The target is UPF0122 protein CLOSPI_00943, from the Terrabacteria group.

Target sequence: MESSLEKKQRVNLLMDCYGDLLTEKQQMYLDYYYHDDYSLSEIAEILDVSRNAVFDNLKKAVHLLENYEEKLQLMKKHQERLDLIKRIEDDMSLEHKEIVEYLEMLRKI

Starting minibinder: SKKLTEKQLRALEKAFDFGEFPLTIEFIIESEDEDDGDAGFSSEEIEDTLRKYVNKAKNAGISPDIIRLFFRQVLGEDRPKLLALVDKFADQ

Co-folded model of the target and the binder:
């Protein structure tokens, strides 16, 4: 069974890209659940609110992050750049022509 | 027992909004555990939510056996009512 931390990795990456566009309250909810791995019930106790309120605030905050990524794709493009850089770093047999082609692909991301 | 491959997991990630999915699953589980229905999903809401996820996986081409294996992992083996719903919808 995969850990809950691995399942939450996407939202943490989205927060790296878009977290500053969210309200402080939204960032706090996301930090508790996705970064610090508190349960919904624990967050509800900490903040003295209902579990429904915690769920609704988290759902709205995640929806905003996903909507930003749908429109801007900053996370996807960052991963594409890292993947190409890793290919260049890992392939000791790359010829000059191949390196130029990869650099051209990076320019277009 | 059989384990999900990385290809199968990526297909499920694409079929589900994995940012929101673990949150929704935890809420379903807490709603079943808490005997205070006003604070969570009703039985009908739980059923509708699981149906939607199973249908999304089926529409993405994921086999019923893989769907059952996945939901056993995320819901836990000690959830017979929830797993029965998944089995029902996977077979429809």
């Amino acid at each position: 069974m995969e850990s809950s931390l691995e399942k939450k990795q996407r939202v943490n990456l989205l927060m790296d890209c878009y977290g500053d566009l969210l309200t402080e309250k939204q960032q706090m909810y996301l930090d508790y659940y996705y970064h610090d791995d508190y349960s919904l019930s624990e967050i509800a106790e900490i903040l003295d609110v209902s579990r429904n309120a915690v769920f609704d605030n988290l759902k709205k905050a995640v929806h905003l992050l996903e909507n930003y990524e749908e429109k801007l794709q900053l996370m996807k493009k960052h991963q594409e750049r890292l993947d190409l850089i890793k290919r260049i770093e890992d392939d000791m047999s790359l010829e000059h022509k191949e390196i130029v082609e990869y650099l051209e692909m990076l320019r277009k991301i | 027992s059989k384990k999900l491959t990385e290809k199968q997991l990526r297909a499920l990630e694409k079929a589900f909004d994995f940012g929101e999915f673990p949150l929704t699953i935890e809420f379903i589980i807490e709603s079943e555990d808490e005997d205070d229905g006003d604070a969570g999903f009703s039985s009908e809401e739980i059923e509708d939510t699981l149906r939607k996820y199973v249908n999304k996986a089926k529409n993405a081409g994921i086999s019923p056996d893989i769907i059952r294996l996945f939901f056993r992992q995320v819901l836990g083996e000690d959830r017979p009512k929830l797993l029965a719903l998944v089995d029902k919808f996977a077979d429809q």

All structures and binding effects here are computed, not measured.

Round 1. With E26A, predicted binding holds steady. E26, in the binder's helix 2, hydrogen-bonds to target Y33 and packs against Y33 and L40, which alanine only grazes. Binder G19 also loses a backbone hydrogen bond to target Y34, and binder L23 its contact with L40. These interactions appear dispensable. The starting design remains the template.

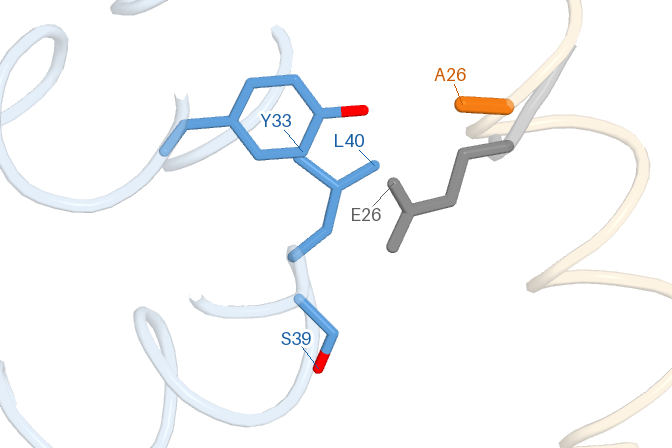
E26A beside target Y33, S39 and L40, with the old side chain gray, the new one orange and target residues blue, as in all close-ups. Here and below, any dashes link polar atoms that lie close in one sampled model; the description keeps to bonds found in a majority of the models.

Round 2. For D36Y with F41W, the predicted change in binding is a decrease. In the template's loop, D36 forms a salt bridge with target R51, and F41 rests against target F55. The variant cannot be placed reliably, so its contacts are unknown. Lost charge or added bulk could be responsible, and neither substitution is kept.

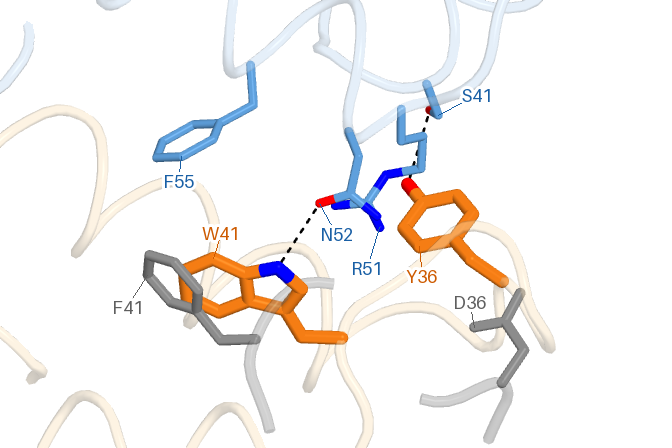
D36Y and F41W near target S41, R51, N52 and F55.

Round 3. Variant E34L behaves in the model as a binder equivalent to the template. Glutamate and leucine at this helix 2 position both lie against target R51, whose long side chain offers some nonpolar surface. Binder E26 loses contact with target L40, and binder D36 loses its salt bridge to R51, which suggests that bridge is not essential. E34 stays.

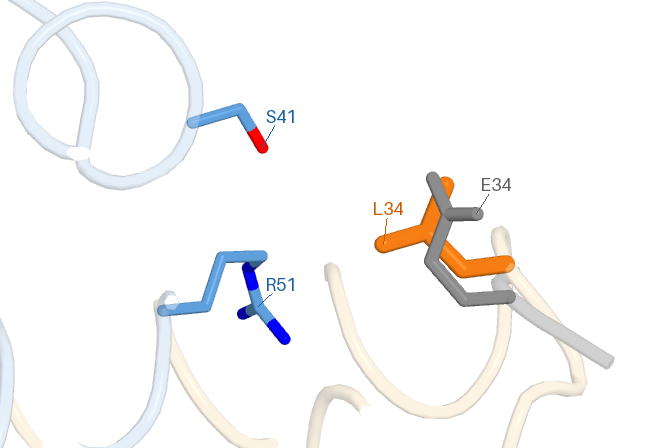
E34L near target S41 and R51.

Round 4. With E34Q, the design likely ranks alongside the template in predicted binding. Glutamine preserves the packing on target R51 and adds a hydrogen bond to target S41. The new bond may merely offset the loss of a negative charge near arginine. The template is unchanged.

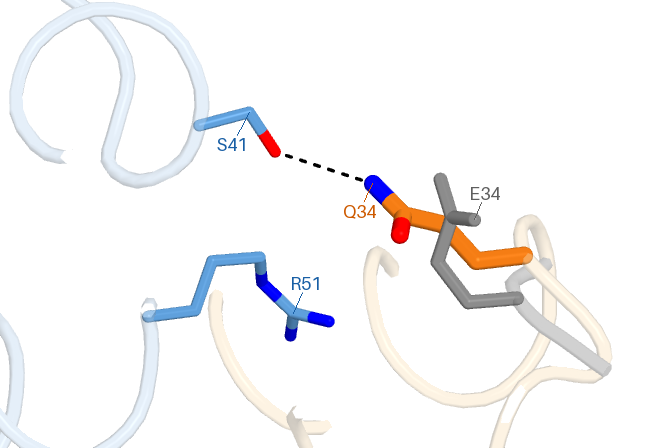
E34Q with target S41 and R51.

Round 5. With E6K and E13Y, modelled binding stays level. Both positions are in the binder's helix 1, and neither makes lasting contact with the target before or after. Binder F18 gains packing against target R10, to no evident benefit. Neither substitution is carried forward.

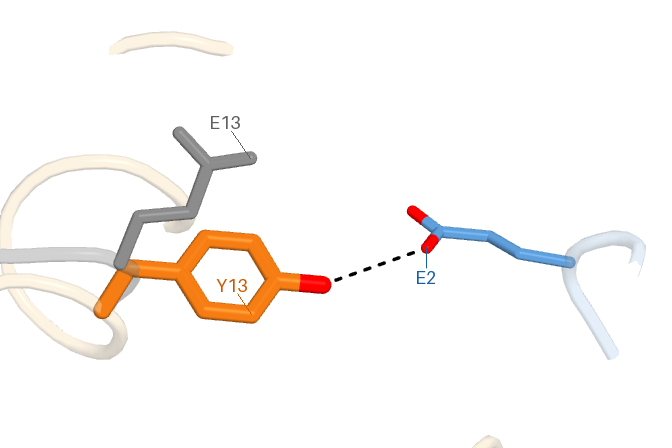
E13Y with target E2.

Round 6. For F18W with A39D, the predicted change in binding is a large increase. In helix 2, F18 only brushes target K7, and W18 only brushes target R10. The loop changes more: A39 hardly reaches target R51 and N52, whereas D39 packs against S50 and R51, hydrogen-bonds to the backbone of R51 and N52, and bonds to R51 through its own backbone. Neighboring binder G40 adds a backbone hydrogen bond to N52.

A short carboxylate is well suited to accepting hydrogen bonds from backbone NH groups, especially beside an arginine. The contacts point toward D39, but this pair cannot separate its contribution from that of W18. Both enter the template.

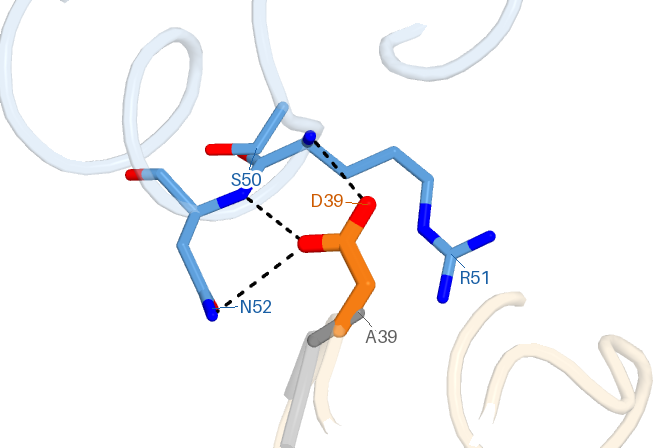
A39D beside target S50, R51 and N52.

Round 7. Variant F41R with F70Y is modelled as a severely compromised binder. R41 retains the loop's packing on target F55 and adds a hydrogen bond to target N52. In helix 4, F70 packs against target M1, while Y70 has no stable contact. Binder W18 gains packing on target K7, D38 loses its backbone bond to N52, and the bonds from D39 rearrange. A positive charge near R51 may unsettle the loop, though F70Y could also be responsible. Both are dropped.

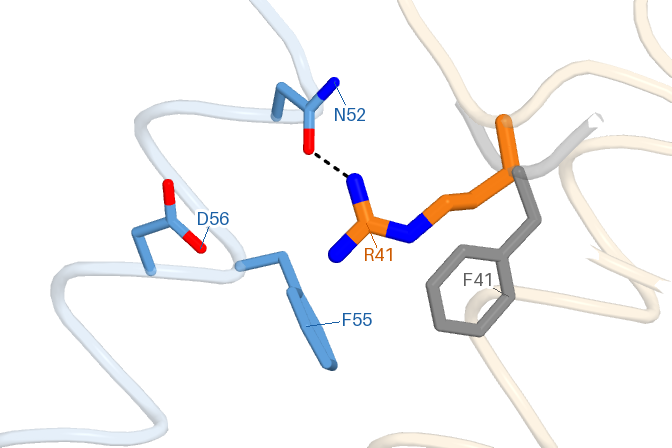
F41R near target N52, F55 and D56.

Round 8. With E26V and V74Q, the design likely ranks level with the template in predicted binding. V26 gives up the hydrogen bond to target Y33 and scarcely touches Y33 or L40. In helix 4, Q74 only skims target M1 and K7, where valine packs on M1. Binder D17 and E20 pick up contacts with target H63, while E20 loses a salt bridge to target K59. Gains and losses may cancel, and the template stands.

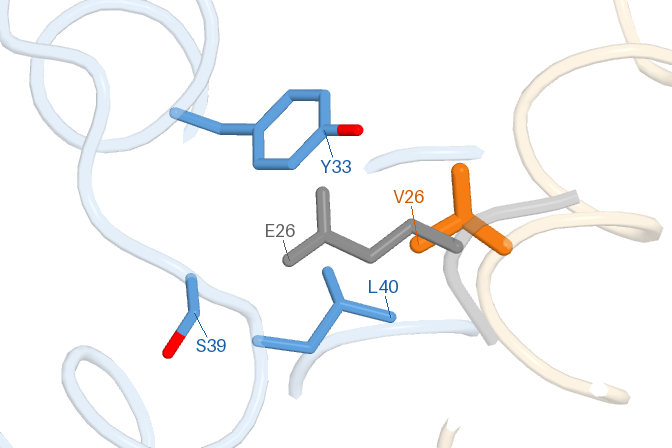
E26V near target Y33, S39 and L40.

Round 9. With D39S, predicted binding weakens. Serine still packs against and hydrogen-bonds to target R51, but lacks the aspartate's contact with S50 and its bonds to the backbone of R51 and N52. This single substitution shows that position 39 matters in the model, probably because a neutral hydroxyl cannot replace a carboxylate's two accepting oxygens. D39 stays.

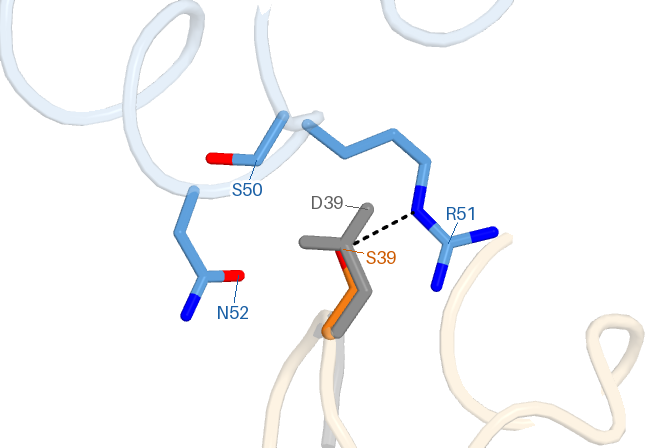
D39S beside target S50, R51 and N52.

Round 10. For E26Y with E30G, the predicted change in binding is a steep decrease. In the template's helix 2, E26 contacts target Y33 and L40, while E30 packs on L40 and hydrogen-bonds to both the side chain and backbone of target S41. No dependable bound arrangement emerges for the variant. Glycine removes the E30 side chain and may loosen the helix, but tyrosine could also crowd the interface. Neither is retained.

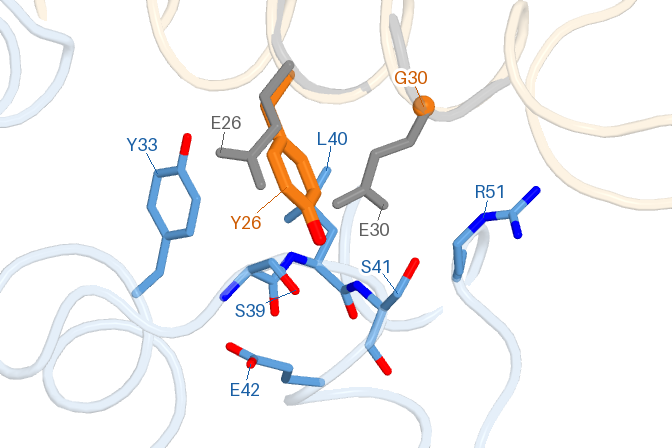
E26Y and E30G laid onto the template's pose, with target Y33, S39, L40, S41, E42 and R51.

Round 11. Variant E30R behaves in the model as a much poorer binder. The packing on target L40 and both bonds to target S41 disappear, and the arginine makes only glancing contact with target R51. Binder E34 picks up a bond to S41 without rescuing the design. Arginine cannot stand in as a hydrogen-bond acceptor, and R51 probably repels it. The template keeps E30.

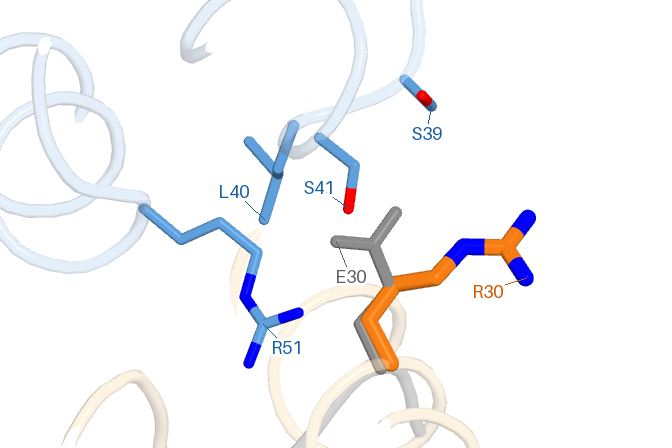
E30R near target S39, L40, S41 and R51.

Round 12. With E13Y alone, the design likely ranks beside the template in predicted binding. Glutamate has no lasting target contact, and tyrosine just reaches target K7. As in round 5, this helix 1 position seems too peripheral to matter, and the substitution is set aside.

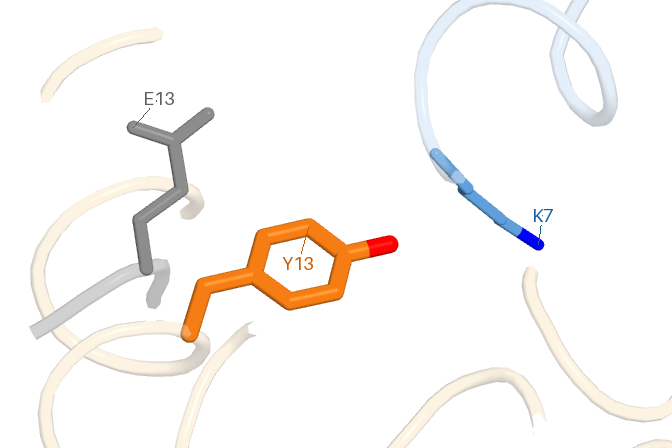
E13Y with target K7.

Round 13. With E26H and D39E, predicted binding weakens sharply. H26 keeps the hydrogen bond to target Y33 but loses the packing on Y33 and L40. E39 retains contact with target S50 and bonds backbone to backbone with N52, but loses the contacts with R51. Binder D38 and G40 both lose their backbone bonds to N52, while W18 gains packing on target K7.

Since position 26 tolerates alanine, the likelier cause is that glutamate's extra methylene misplaces the carboxylate and disturbs the loop. Neither substitution is tested alone, and neither is kept.

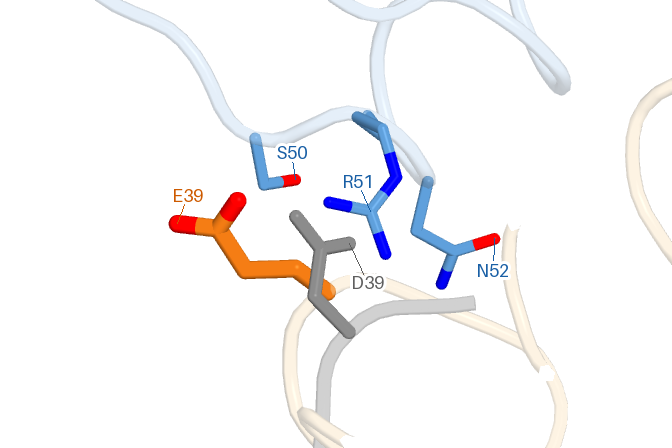
D39E beside target S50, R51 and N52.

Round 14. For E34W, the predicted change in binding is negligible. In this template, E34 both packs on and forms a salt bridge with target R51. Tryptophan keeps the packing and trades the bridge for a hydrogen bond to target S41. Glutamate, leucine, glutamine and tryptophan all lie against R51, so neither charge nor exact shape seems critical. E34 remains.

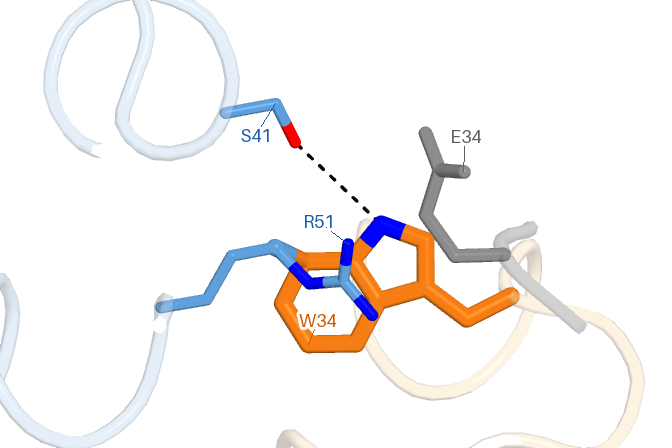
E34W near target S41 and R51.

Round 15. Variant E30H is modelled as a badly compromised binder. Histidine hardly touches target S41, and the two hydrogen bonds and the packing on target L40 are gone. Histidine is mostly neutral, so repulsion alone is unlikely to explain the losses at position 30. The shared feature is removal of a carboxylate that reaches S41. The template is unchanged.

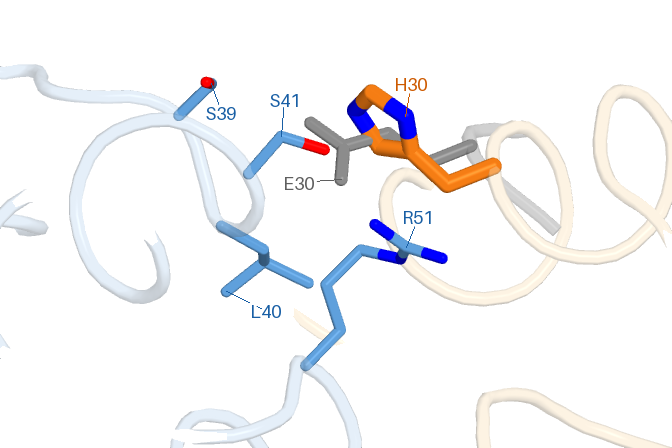
E30H near target S39, L40, S41 and R51.

Round 16. With D17R, the design likely ranks above the template in predicted binding. D17, in a binder loop, sits close to the like charge of target E66. Arginine removes that pairing, hydrogen-bonds to target H63 and N67, and forms a salt bridge with target E70. A long, positive hydrogen-bond donor suits this acidic stretch of helix, apparently outweighing the loss of the bridge between binder E20 and target K59. D17R joins the template.

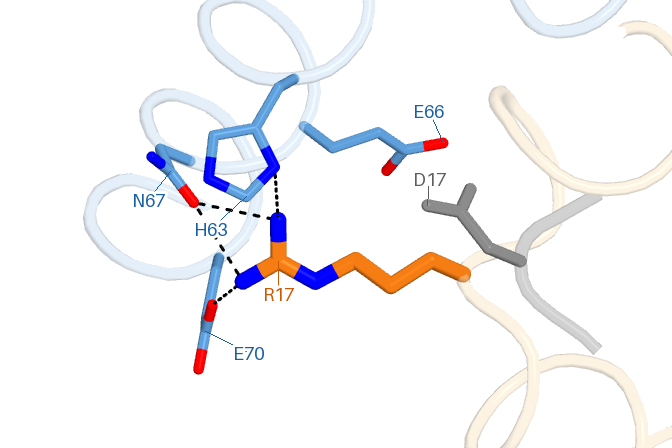
D17R with target H63, E66, N67 and E70.

Round 17. With P22E, predicted binding improves. Proline in helix 2 packs against target K7. Glutamate preserves that contact and adds a hydrogen bond to the backbone of target K8. Binder R17 gains packing and a hydrogen bond at target E66, and W18 settles against target L5, while binder T24 loses contact with target F55. A negative charge plausibly suits the two lysines, and removing proline may also relax the helix. P22E is kept.

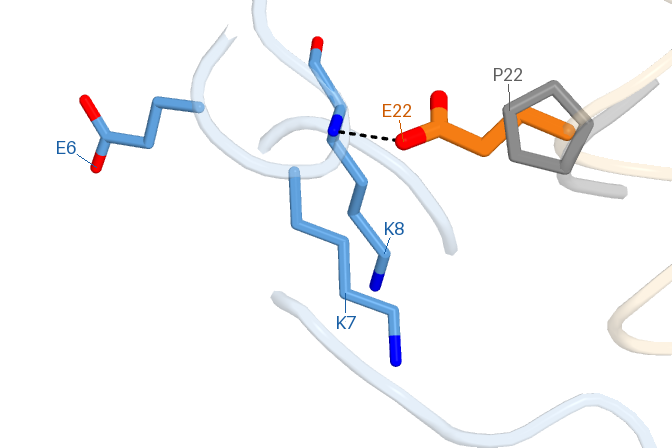
P22E beside target E6, K7 and K8.

The best design carries D17R, F18W, P22E and A39D. Its predicted binding is far better than that of the starting design, and its interface is modelled with confidence.

Final sequence: SKKLTEKQLRALEKAFRWGEFELTIEFIIESEDEDDGDDGFSSEEIEDTLRKYVNKAKNAGISPDIIRLFFRQVLGEDRPKLLALVDKFADQ

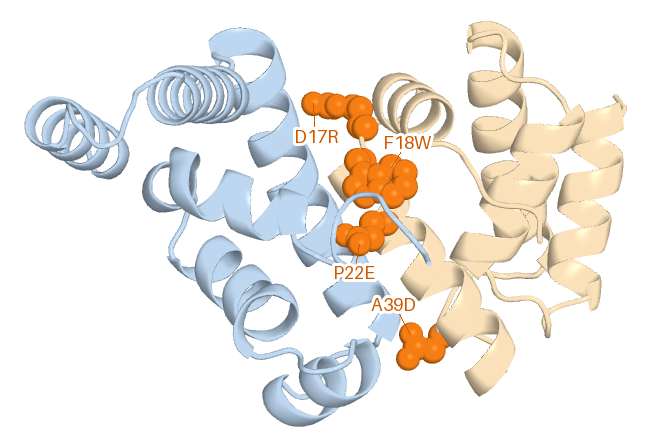
The final complex, with the target pale blue, the binder pale orange and side chains that differ from the start as orange spheres.

For this target, the predictions favor polar anchors around a hydrophobic center. Binder L23 and F27 cover target Y33, L40, F55 and L58, and F41 adds contact with F55, although none is varied alone. Two carboxylates appear to secure the region around target R51: glutamate at binder position 30, bonded to S41, and aspartate at 39, bonded to the backbone of R51 and N52. Elsewhere, the predictions favor arginine at 17 facing target H63, E66, N67 and E70, and glutamate at 22 beside target K7 and K8. W18 packs on target L5 and R10, but its separate value is unknown.

Binder positions 13 and 34 tolerate the changes tried, and 26 accepts small side chains. The predictions argue against arginine or histidine at 30, serine at 39, and an acid at 17 beside target E66. Glycine at 30, glutamate at 39, tyrosine at 36, and arginine or tryptophan at 41 also warrant caution, though each is seen only in a pair.